# Mutating a nanobody against a CsbD family protein

Target, a CsbD family protein from Pseudomonadota: MNADELKGKWQQLVGKLREQWSKLTDDDWQQVKGNKDQLVGKIKERYGVEKEEVEKQLRDFFNKNKDDHQ

Starting nanobody binder, numbered sequentially: EVQLVESGGGLVQPGRSLTLSCAASGFNVDLAQMGWYRQAPGKQRELVAAIFDENTTYADSVKGRFTISRDNAKNSIYLQMNSLRPEDTALYYCAAIILDDDDEYWGQGTQVTVSS

A model of the two together, with the target as the first chain:
């Protein structure tokens, strides 16, 4: 697999993440900037769910989108 | 501020092993596509291995010999290089594409030299 294919897979995952938590605004995503605590905080704020539930949903999201075959 | 710092390079004999480390700051490695690239003299930079969300990929030339891993607690990635060959000689770079940032971030590189 080459770098362009890998970047495309990454962009697909980012797209699914944004679709899953579509209440986050563009400004919300800008503030996250790869910071996991910020992502959890923004999801909690926009969806009104507790931190433990947000963390569970994030774990489930990444497990659901796992691809061991690349 | 995003920083990537590689370490673990050196001079080794063919058939031996090395482990490269890359410590990241300014973002969480589990919210990024992380990778190892290498550039040998006179050649273009090429992907060696990459990881995101437990998905891994390897260049055909290193498959079965190299293993990428991620330690979220240390905010680091590693490259375990086994059965090293002279053609693995290169400057190895850590690189990242961070969630919702299209820019690529690069370390300064660590030299691996495989020679008798």
């Amino acid at each position: 697999m080459n770098a362009d294919e890998l970047k495309g897979k990454w962009q697909q995952l980012v797209g699914k993440l944004r679709e899953q938590w579509s209440k986050l605004t563009d400004d919300d995503w800008q503030q996250v900037k790869g910071n996991k605590d910020q992502l959890v905080g923004k999801i909690k704020e926009r969806y009104g769910v507790e931190k433990e539930e947000v963390e569970k949903q994030l774990r489930d999201f990444f497990n659901k989108n796992k691809d061991d075959h690349q | 501020e995003v920083q990537l710092v590689e370490s673990g390079g050196g001079l080794v004999q063919p058939g031996r092993s090395l482990t490269l480390s890359c410590a990241a700051s300014g973002f969480n490695v589990d919210l990024a596509q992380m990778g190892w690239y290498r550039q040998a003299p006179g050649k273009q930079r090429e992907l060696v291995a990459a990881i995101f969300d437990e998905n891994t990929t390897y260049a055909d030339s290193v498959k079965g010999r190299f293993t990428i891993s991620r330690d979220n607690a240390k905010n680091s990635i590693y490259l375990q290089m086994n059965s090293l060959r002279p053609e693995d000689t290169a400057l190895y770079y850590c690189a990242a594409i961070i969630l919702d940032d299209d820019d690529e971030y690069w370390g300064q590189g660590t030299q691996v030299t495989v020679s008798s």

All structures and binding effects here are computed predictions, not measurements.

## Design 1: A32->Y and Q33->M

How does predicted affinity change with A32->Y and Q33->M?

Prediction: It falls sharply.

In the starting binder's CDR1, A32 grazes target W10, while Q33 rests against target L6 and W10. The variant has no reliable bound model. Tyrosine may be too bulky at position 32, but either mutation could be responsible.

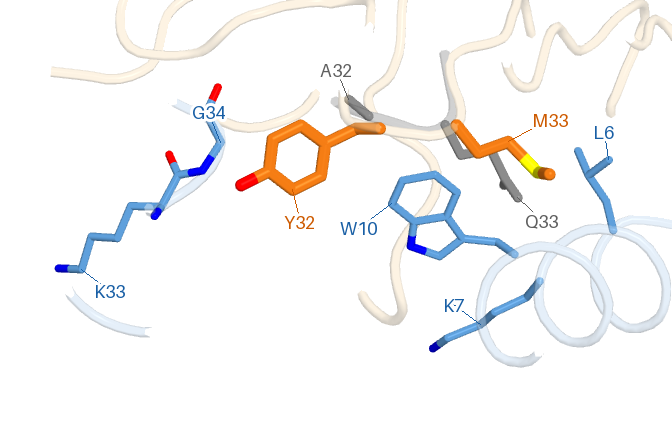
A32->Y and Q33->M are overlaid on the starting pose near target L6, W10 and G34, with old side chains gray, new ones orange and target residues blue. Throughout, dashed lines are the polar contacts of just the one model drawn; the description keeps to bonds found in a majority of the models.

## Design 2: T57->D and I98->L

Is the T57->D, I98->L variant worth synthesizing for tighter binding?

Prediction: Yes, it is expected to bind better.

In CDR2, T57 lies against target M1 and L6; D57 keeps the M1 contact and hydrogen-bonds to its backbone. In CDR3, I98 only skims the target, whereas L98 meets target K33 and makes a backbone hydrogen bond with W10. Either new bond could help, and both mutations carry forward.

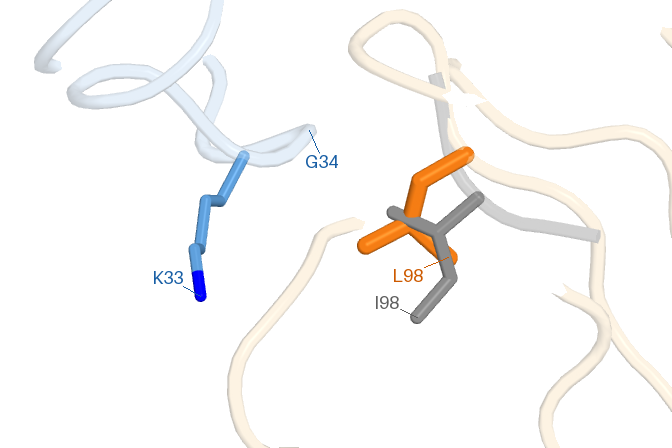
I98->L is shown beside target K33 and G34.

## Design 3: Q33->D

Is Q33->D likely to strengthen binding?

Prediction: No, modelled binding weakens.

In the best design so far, Q33 touches target L6 and W10 and hydrogen-bonds to the L6 backbone. D33 retains only the W10 contact. Aspartate is shorter, cannot donate that bond and puts a charge beside nonpolar residues, which may explain the loss.

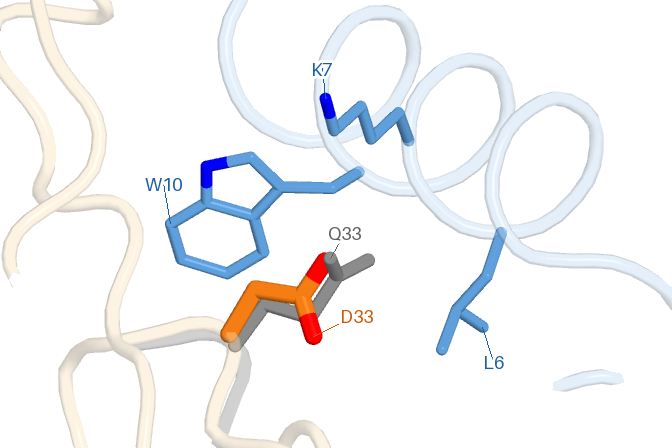
Q33->D is shown with target L6, K7 and W10.

## Design 4: N28->T and Q33->G

What happens to predicted affinity with N28->T and Q33->G?

Prediction: It falls.

N28 in CDR1 hydrogen-bonds to the backbones of target G34 and K36. T28 keeps a bond to G34 but trades K36 for contact with N35. Binder G33, lacking a side chain, loses target L6 and hardly reaches W10. New contacts elsewhere, including framework contacts with target M1 and A3, apparently do not compensate.

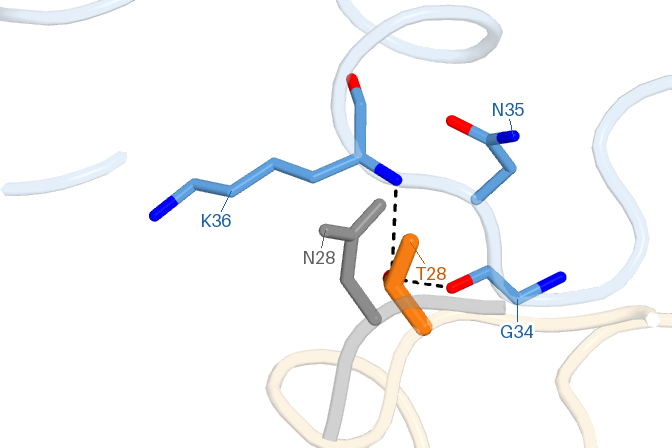
N28->T appears beside target G34, N35 and K36.

## Design 5: A32->I and A50->V

For tighter binding, is the A32->I, A50->V variant worth making?

Prediction: No, it is expected to bind far worse.

Binder A32 sits at the edge of target W10, and A50 in CDR2 touches target L6. Both become larger, branched residues, and no dependable complex emerges. Crowding at either site is a plausible cause.

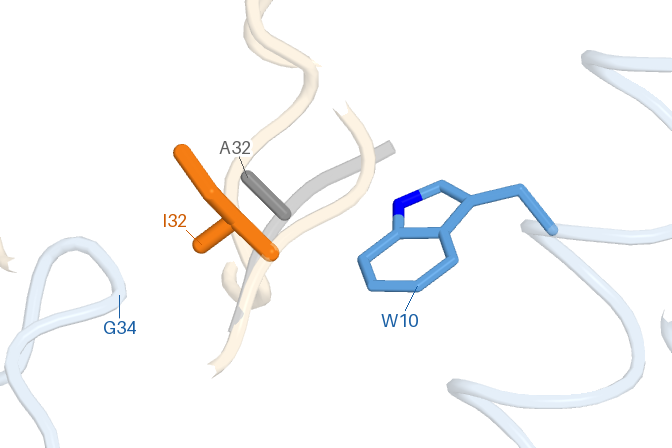
A32->I is shown near target W10 and G34.

## Design 6: N28->F and L31->D

Are N28->F and L31->D likely to strengthen binding?

Prediction: No, computed binding is much weaker.

Binder N28 bonds to the target backbone at G34 and K36, while L31 in CDR1 nestles against target G34, K36 and F62. The variant cannot be placed with confidence. Burying a charge in place of leucine could be costly, as could fitting a ring at position 28.

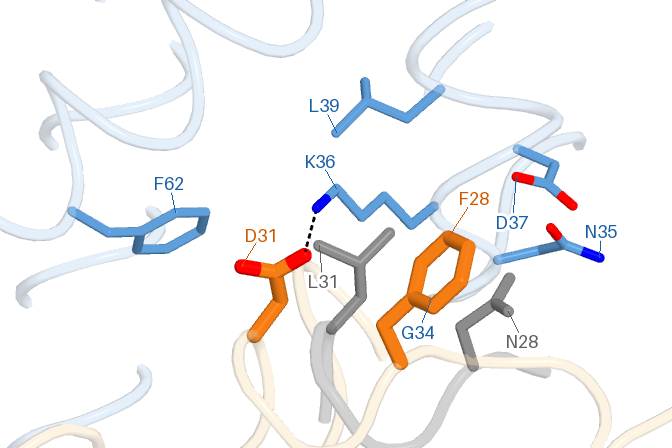
N28->F and L31->D appear with target G34, K36, L39 and F62.

## Design 7: Q33->D and D100->L

How does predicted affinity respond to Q33->D and D100->L?

Prediction: It drops steeply.

Binder Q33 contacts target L6 and W10, and D100 in CDR3 contacts target Q30. The variant's binding position is uncertain. Q33->D alone does less damage, so replacing the polar D100 with leucine probably adds to the loss.

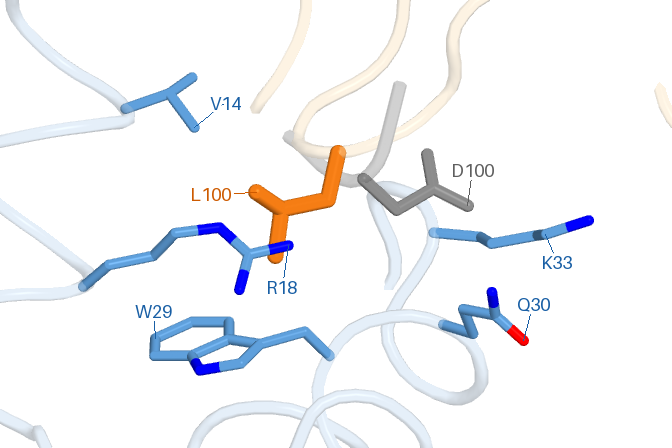
D100->L is shown near target R18, W29, Q30 and K33.

## Design 8: L98->I and D102->E

Is the L98->I, D102->E variant worth synthesizing for tighter binding?

Prediction: Probably not; modelled binding looks about the same.

Returning to I98 gives up the backbone bond with target W10 and loosens contact with target K33. Also in CDR3, D102 brushes target K7 and Q11, while E102 finds no lasting partner. These contacts seem to matter little here. The best design so far keeps L98 and D102.

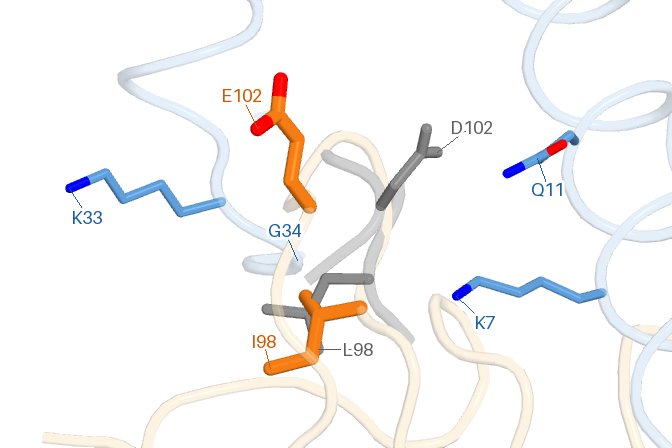
L98->I and D102->E appear with target K7, Q11, K33 and G34.

## Design 9: L99->R and D102->G

Are L99->R and D102->G likely to tighten binding?

Prediction: No, they are expected to weaken it greatly.

L99 in CDR3 lies against target W10 and L17, whereas binder D102 is peripheral. No trustworthy bound arrangement is found for the variant. Arginine's charge probably suits that nonpolar surface poorly, though glycine may also loosen the loop.

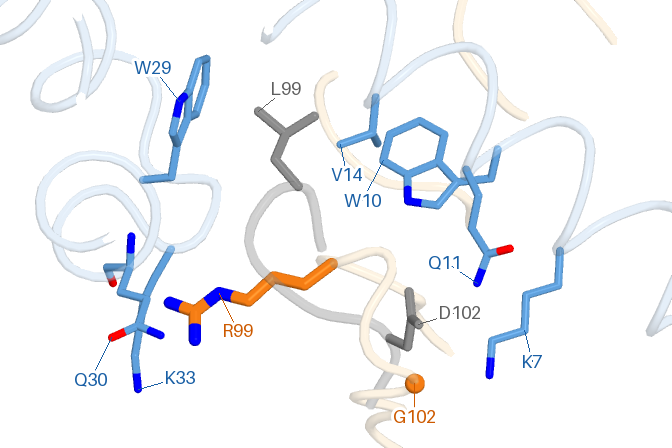
L99->R and D102->G are overlaid on the earlier pose near target K7, W10, V14 and W29.

## Design 10: N28->D and Q33->Y

How does predicted affinity change with N28->D and Q33->Y?

Prediction: It rises.

Binder D28 preserves the hydrogen bonds to target G34 and K36 and brings a negative charge near that lysine. Y33 loses glutamine's bond to target L6 but spans L6, K7 and W10, a surface that plausibly suits an aromatic ring. Elsewhere, binder L99 gains contacts with target R18 and W29, while L98 loses its bond with target W10. Neither mutation can be credited alone, and both carry forward.

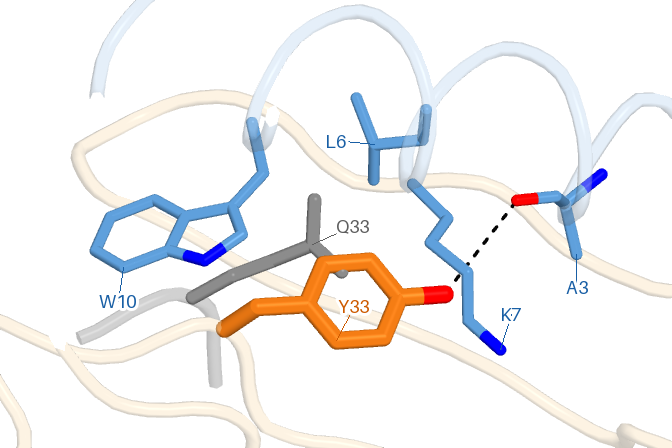
Q33->Y is shown with target A3, L6, K7 and W10.

## Design 11: D28->N and D100->E

If the goal is tighter binding, is the D28->N, D100->E variant worth making?

Prediction: No, it is modelled as binding worse.

Binder position 28 keeps its contacts but loses its charge. D100 touches target Q30 and K33; the longer E100 instead meets W29 and forms a salt bridge with R18. Binder L99 loses its hold on those same two residues, so the new bridge may come at a neighbour's expense. Either mutation could contribute.

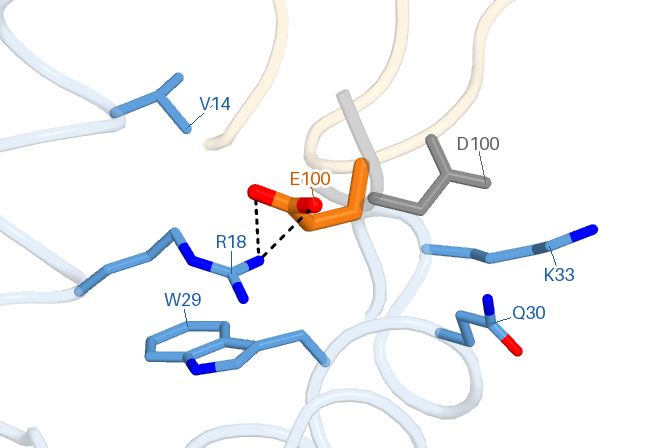
D100->E appears beside target R18, W29, Q30 and K33.

## Design 12: L31->Q and Y58->E

Are L31->Q and Y58->E likely to strengthen binding?

Prediction: No, predicted binding is far weaker.

Binder L31 sits against target G34, K36 and F62, while Y58 in CDR2 only grazes target M1. The variant yields no convincing complex. As in design 6, a polar replacement for L31 is a suspect, but it is not tested alone.

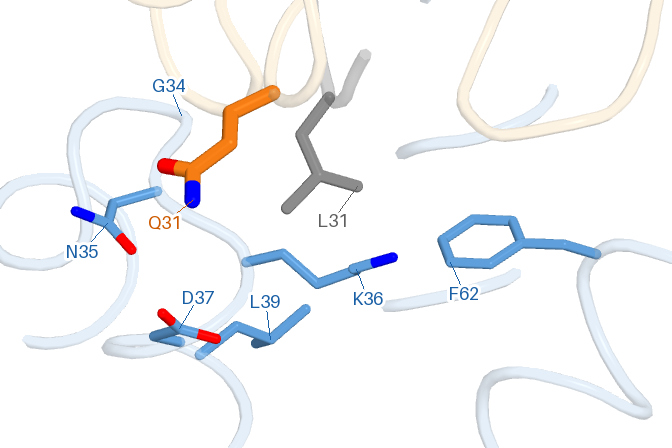
L31->Q is shown with target G34, K36, L39 and F62.

## Design 13: A32->M and L99->W

What do A32->M and L99->W do to predicted affinity?

Prediction: It falls.

Binder M32 reaches target G34, where A32 only brushes W10. W99 leaves target W10 and spreads over residues including K36, L39 and F62, while binder L31 loses target G34 and K36. The larger side chains may be displacing L31, so a broader footprint at one position need not help overall.

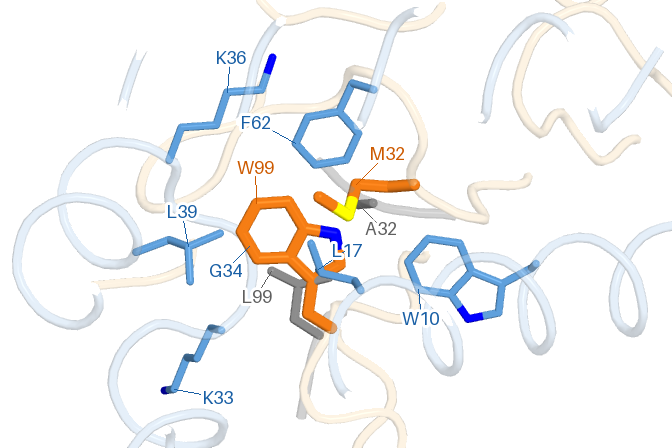
A32->M and L99->W appear among target W10, L17, G34, K36 and F62.

## Design 14: D53->E and L99->F

Is the D53->E, L99->F variant worth synthesizing for tighter binding?

Prediction: No, weaker binding is expected.

D53 in CDR2 forms a salt bridge with target K66, which E53 fails to keep despite its equal charge. Binder F99 gains target V32, G34 and L39 but loses leucine's backbone bond with target K33. Salt bridges from binder D30 to target K36 and binder E54 to target K66 also disappear. Both mutations may play a part.

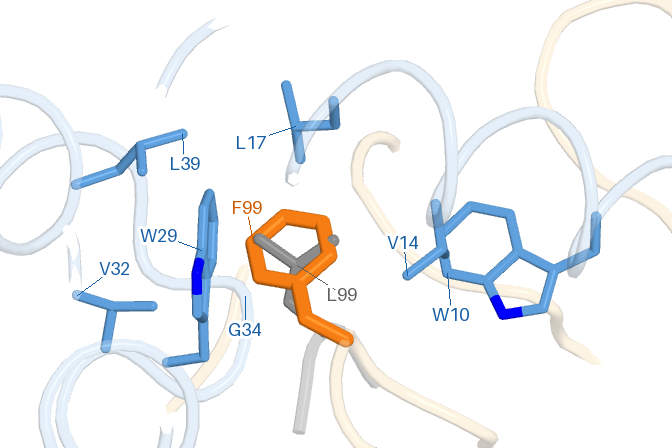
L99->F is shown with target W10, L17, W29 and L39.

## Design 15: L99->F

Is L99->F alone likely to strengthen binding?

Prediction: No, computed binding weakens.

The ring again reaches target V32, G34 and L39, and the backbone bond with target K33 again goes. Binder D100 loses target R18 and K33, and E54 loses its bridge to target K66. This mutation is enough to cause a loss, perhaps because leucine fills the site without disturbing the loop's polar contacts.

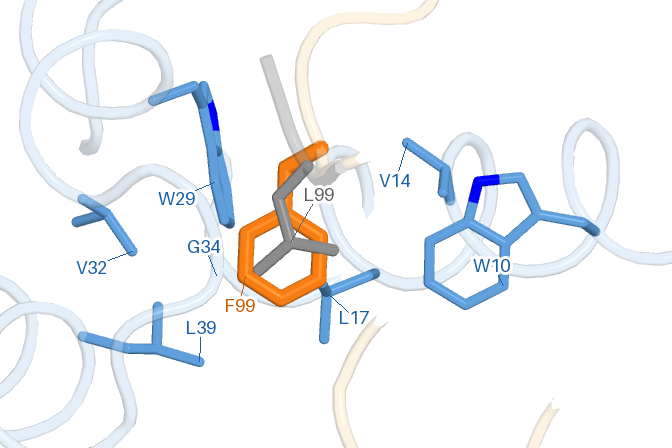
L99->F appears beside target W10, W29, V32 and G34.

## Design 16: Y33->K

How does predicted affinity respond to Y33->K?

Prediction: It falls sharply.

Binder Y33 covers target L6, K7 and W10, and with lysine there no reliable complex is obtained. Removing the ring and placing a positive charge beside target K7 are both plausible causes.

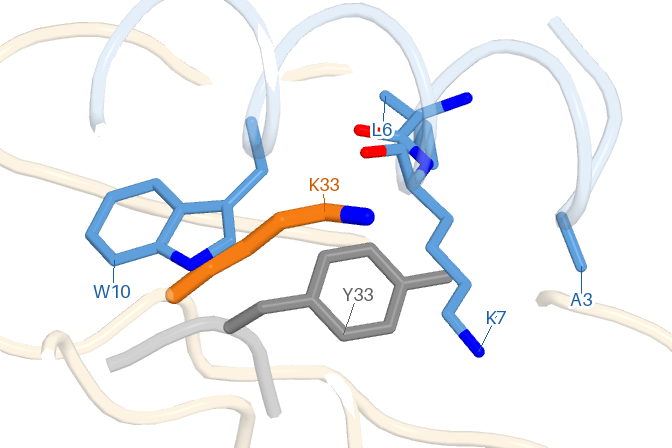
Y33->K is shown near target A3, L6, K7 and W10.

## Design 17: F52->Y

For tighter binding, is the F52->Y variant worth making?

Prediction: Yes, it is expected to bind better.

In CDR2, both rings lie against target L6, K9, W10 and L13. Elsewhere, binder I97 gains a backbone hydrogen bond with target W10, and D100 trades its bond with target R18 for a salt bridge with target K33. The added hydroxyl shows no bond of its own, so local contacts do not explain the gain. Y52 carries forward.

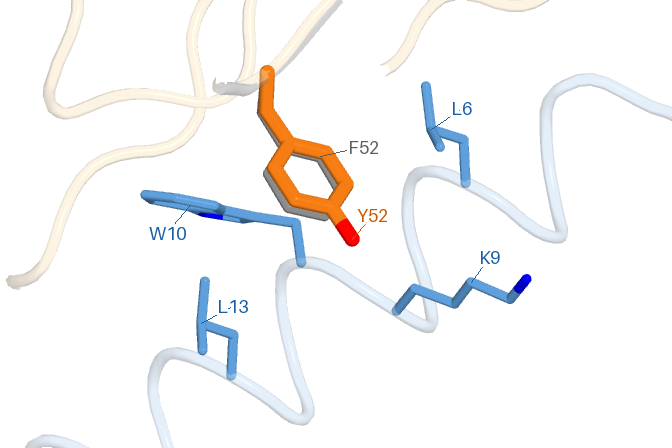
F52->Y appears with target L6, K9, W10 and L13.

## Design 18: F27->Y and Y52->R

Are F27->Y and Y52->R likely to strengthen binding?

Prediction: No, modelled binding is much weaker.

In CDR1, Y27 touches target G34 just as F27 does. Binder R52 keeps target W10 and forms a salt bridge with D67, but abandons L6, K9 and L13. Binder L99 also loses target R18 and W29. Lost aromatic packing at position 52 seems the likelier cause, though the mutations are not separated.

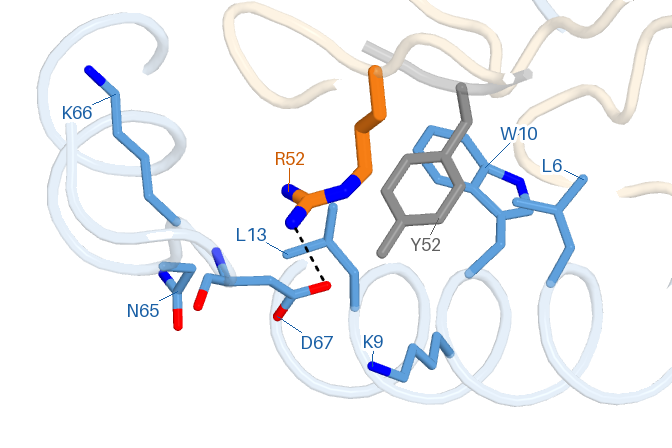
Y52->R is shown with target L6, K9, W10, L13 and D67.

## What this target wants from a binder

Design 17 is the overall best, carrying N28->D, Q33->Y, F52->Y, T57->D and I98->L. It is predicted to bind far better than the start, with moderate confidence in the modelled interface.

Final sequence: EVQLVESGGGLVQPGRSLTLSCAASGFDVDLAYMGWYRQAPGKQRELVAAIYDENTDYADSVKGRFTISRDNAKNSIYLQMNSLRPEDTALYYCAAILLDDDDEYWGQGTQVTVSS

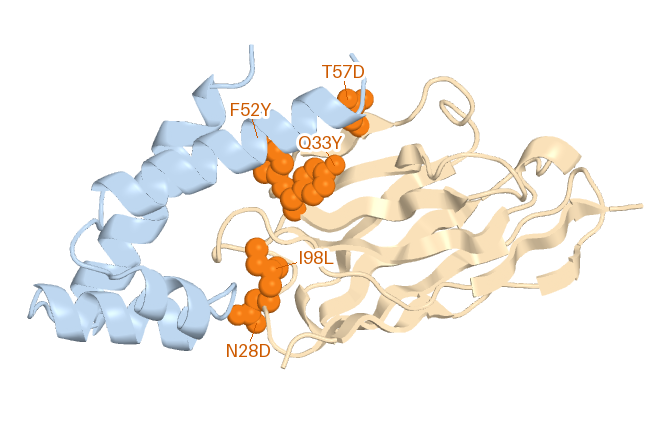
The final complex shows the target in pale blue and the binder in pale orange, with side chains that differ from the start as orange spheres.

The predictions favor uncharged packing around target W10. Tyrosines at binder positions 33 and 52 cover the helical face from target L6 to L13. Leucine at 99 reaches target W10, V14, L17 and W29 while keeping backbone bonds with R18 and K33, and leucine at 31 meets target G34, K36 and F62.

Around this core, they favor acidic residues facing the target's lysines: binder D28 and D30 near K36, D53 and E54 near K66, D100 near K33, and E104 near K7.

They disfavor either charge at binder position 33 and aromatic bulk at 99. On the less direct evidence of paired mutations, they also disfavor polar residues at 31, enlarging A32, and arginine at 52 or 99. An added contact or salt bridge is not expected to help if it displaces the packing already in place.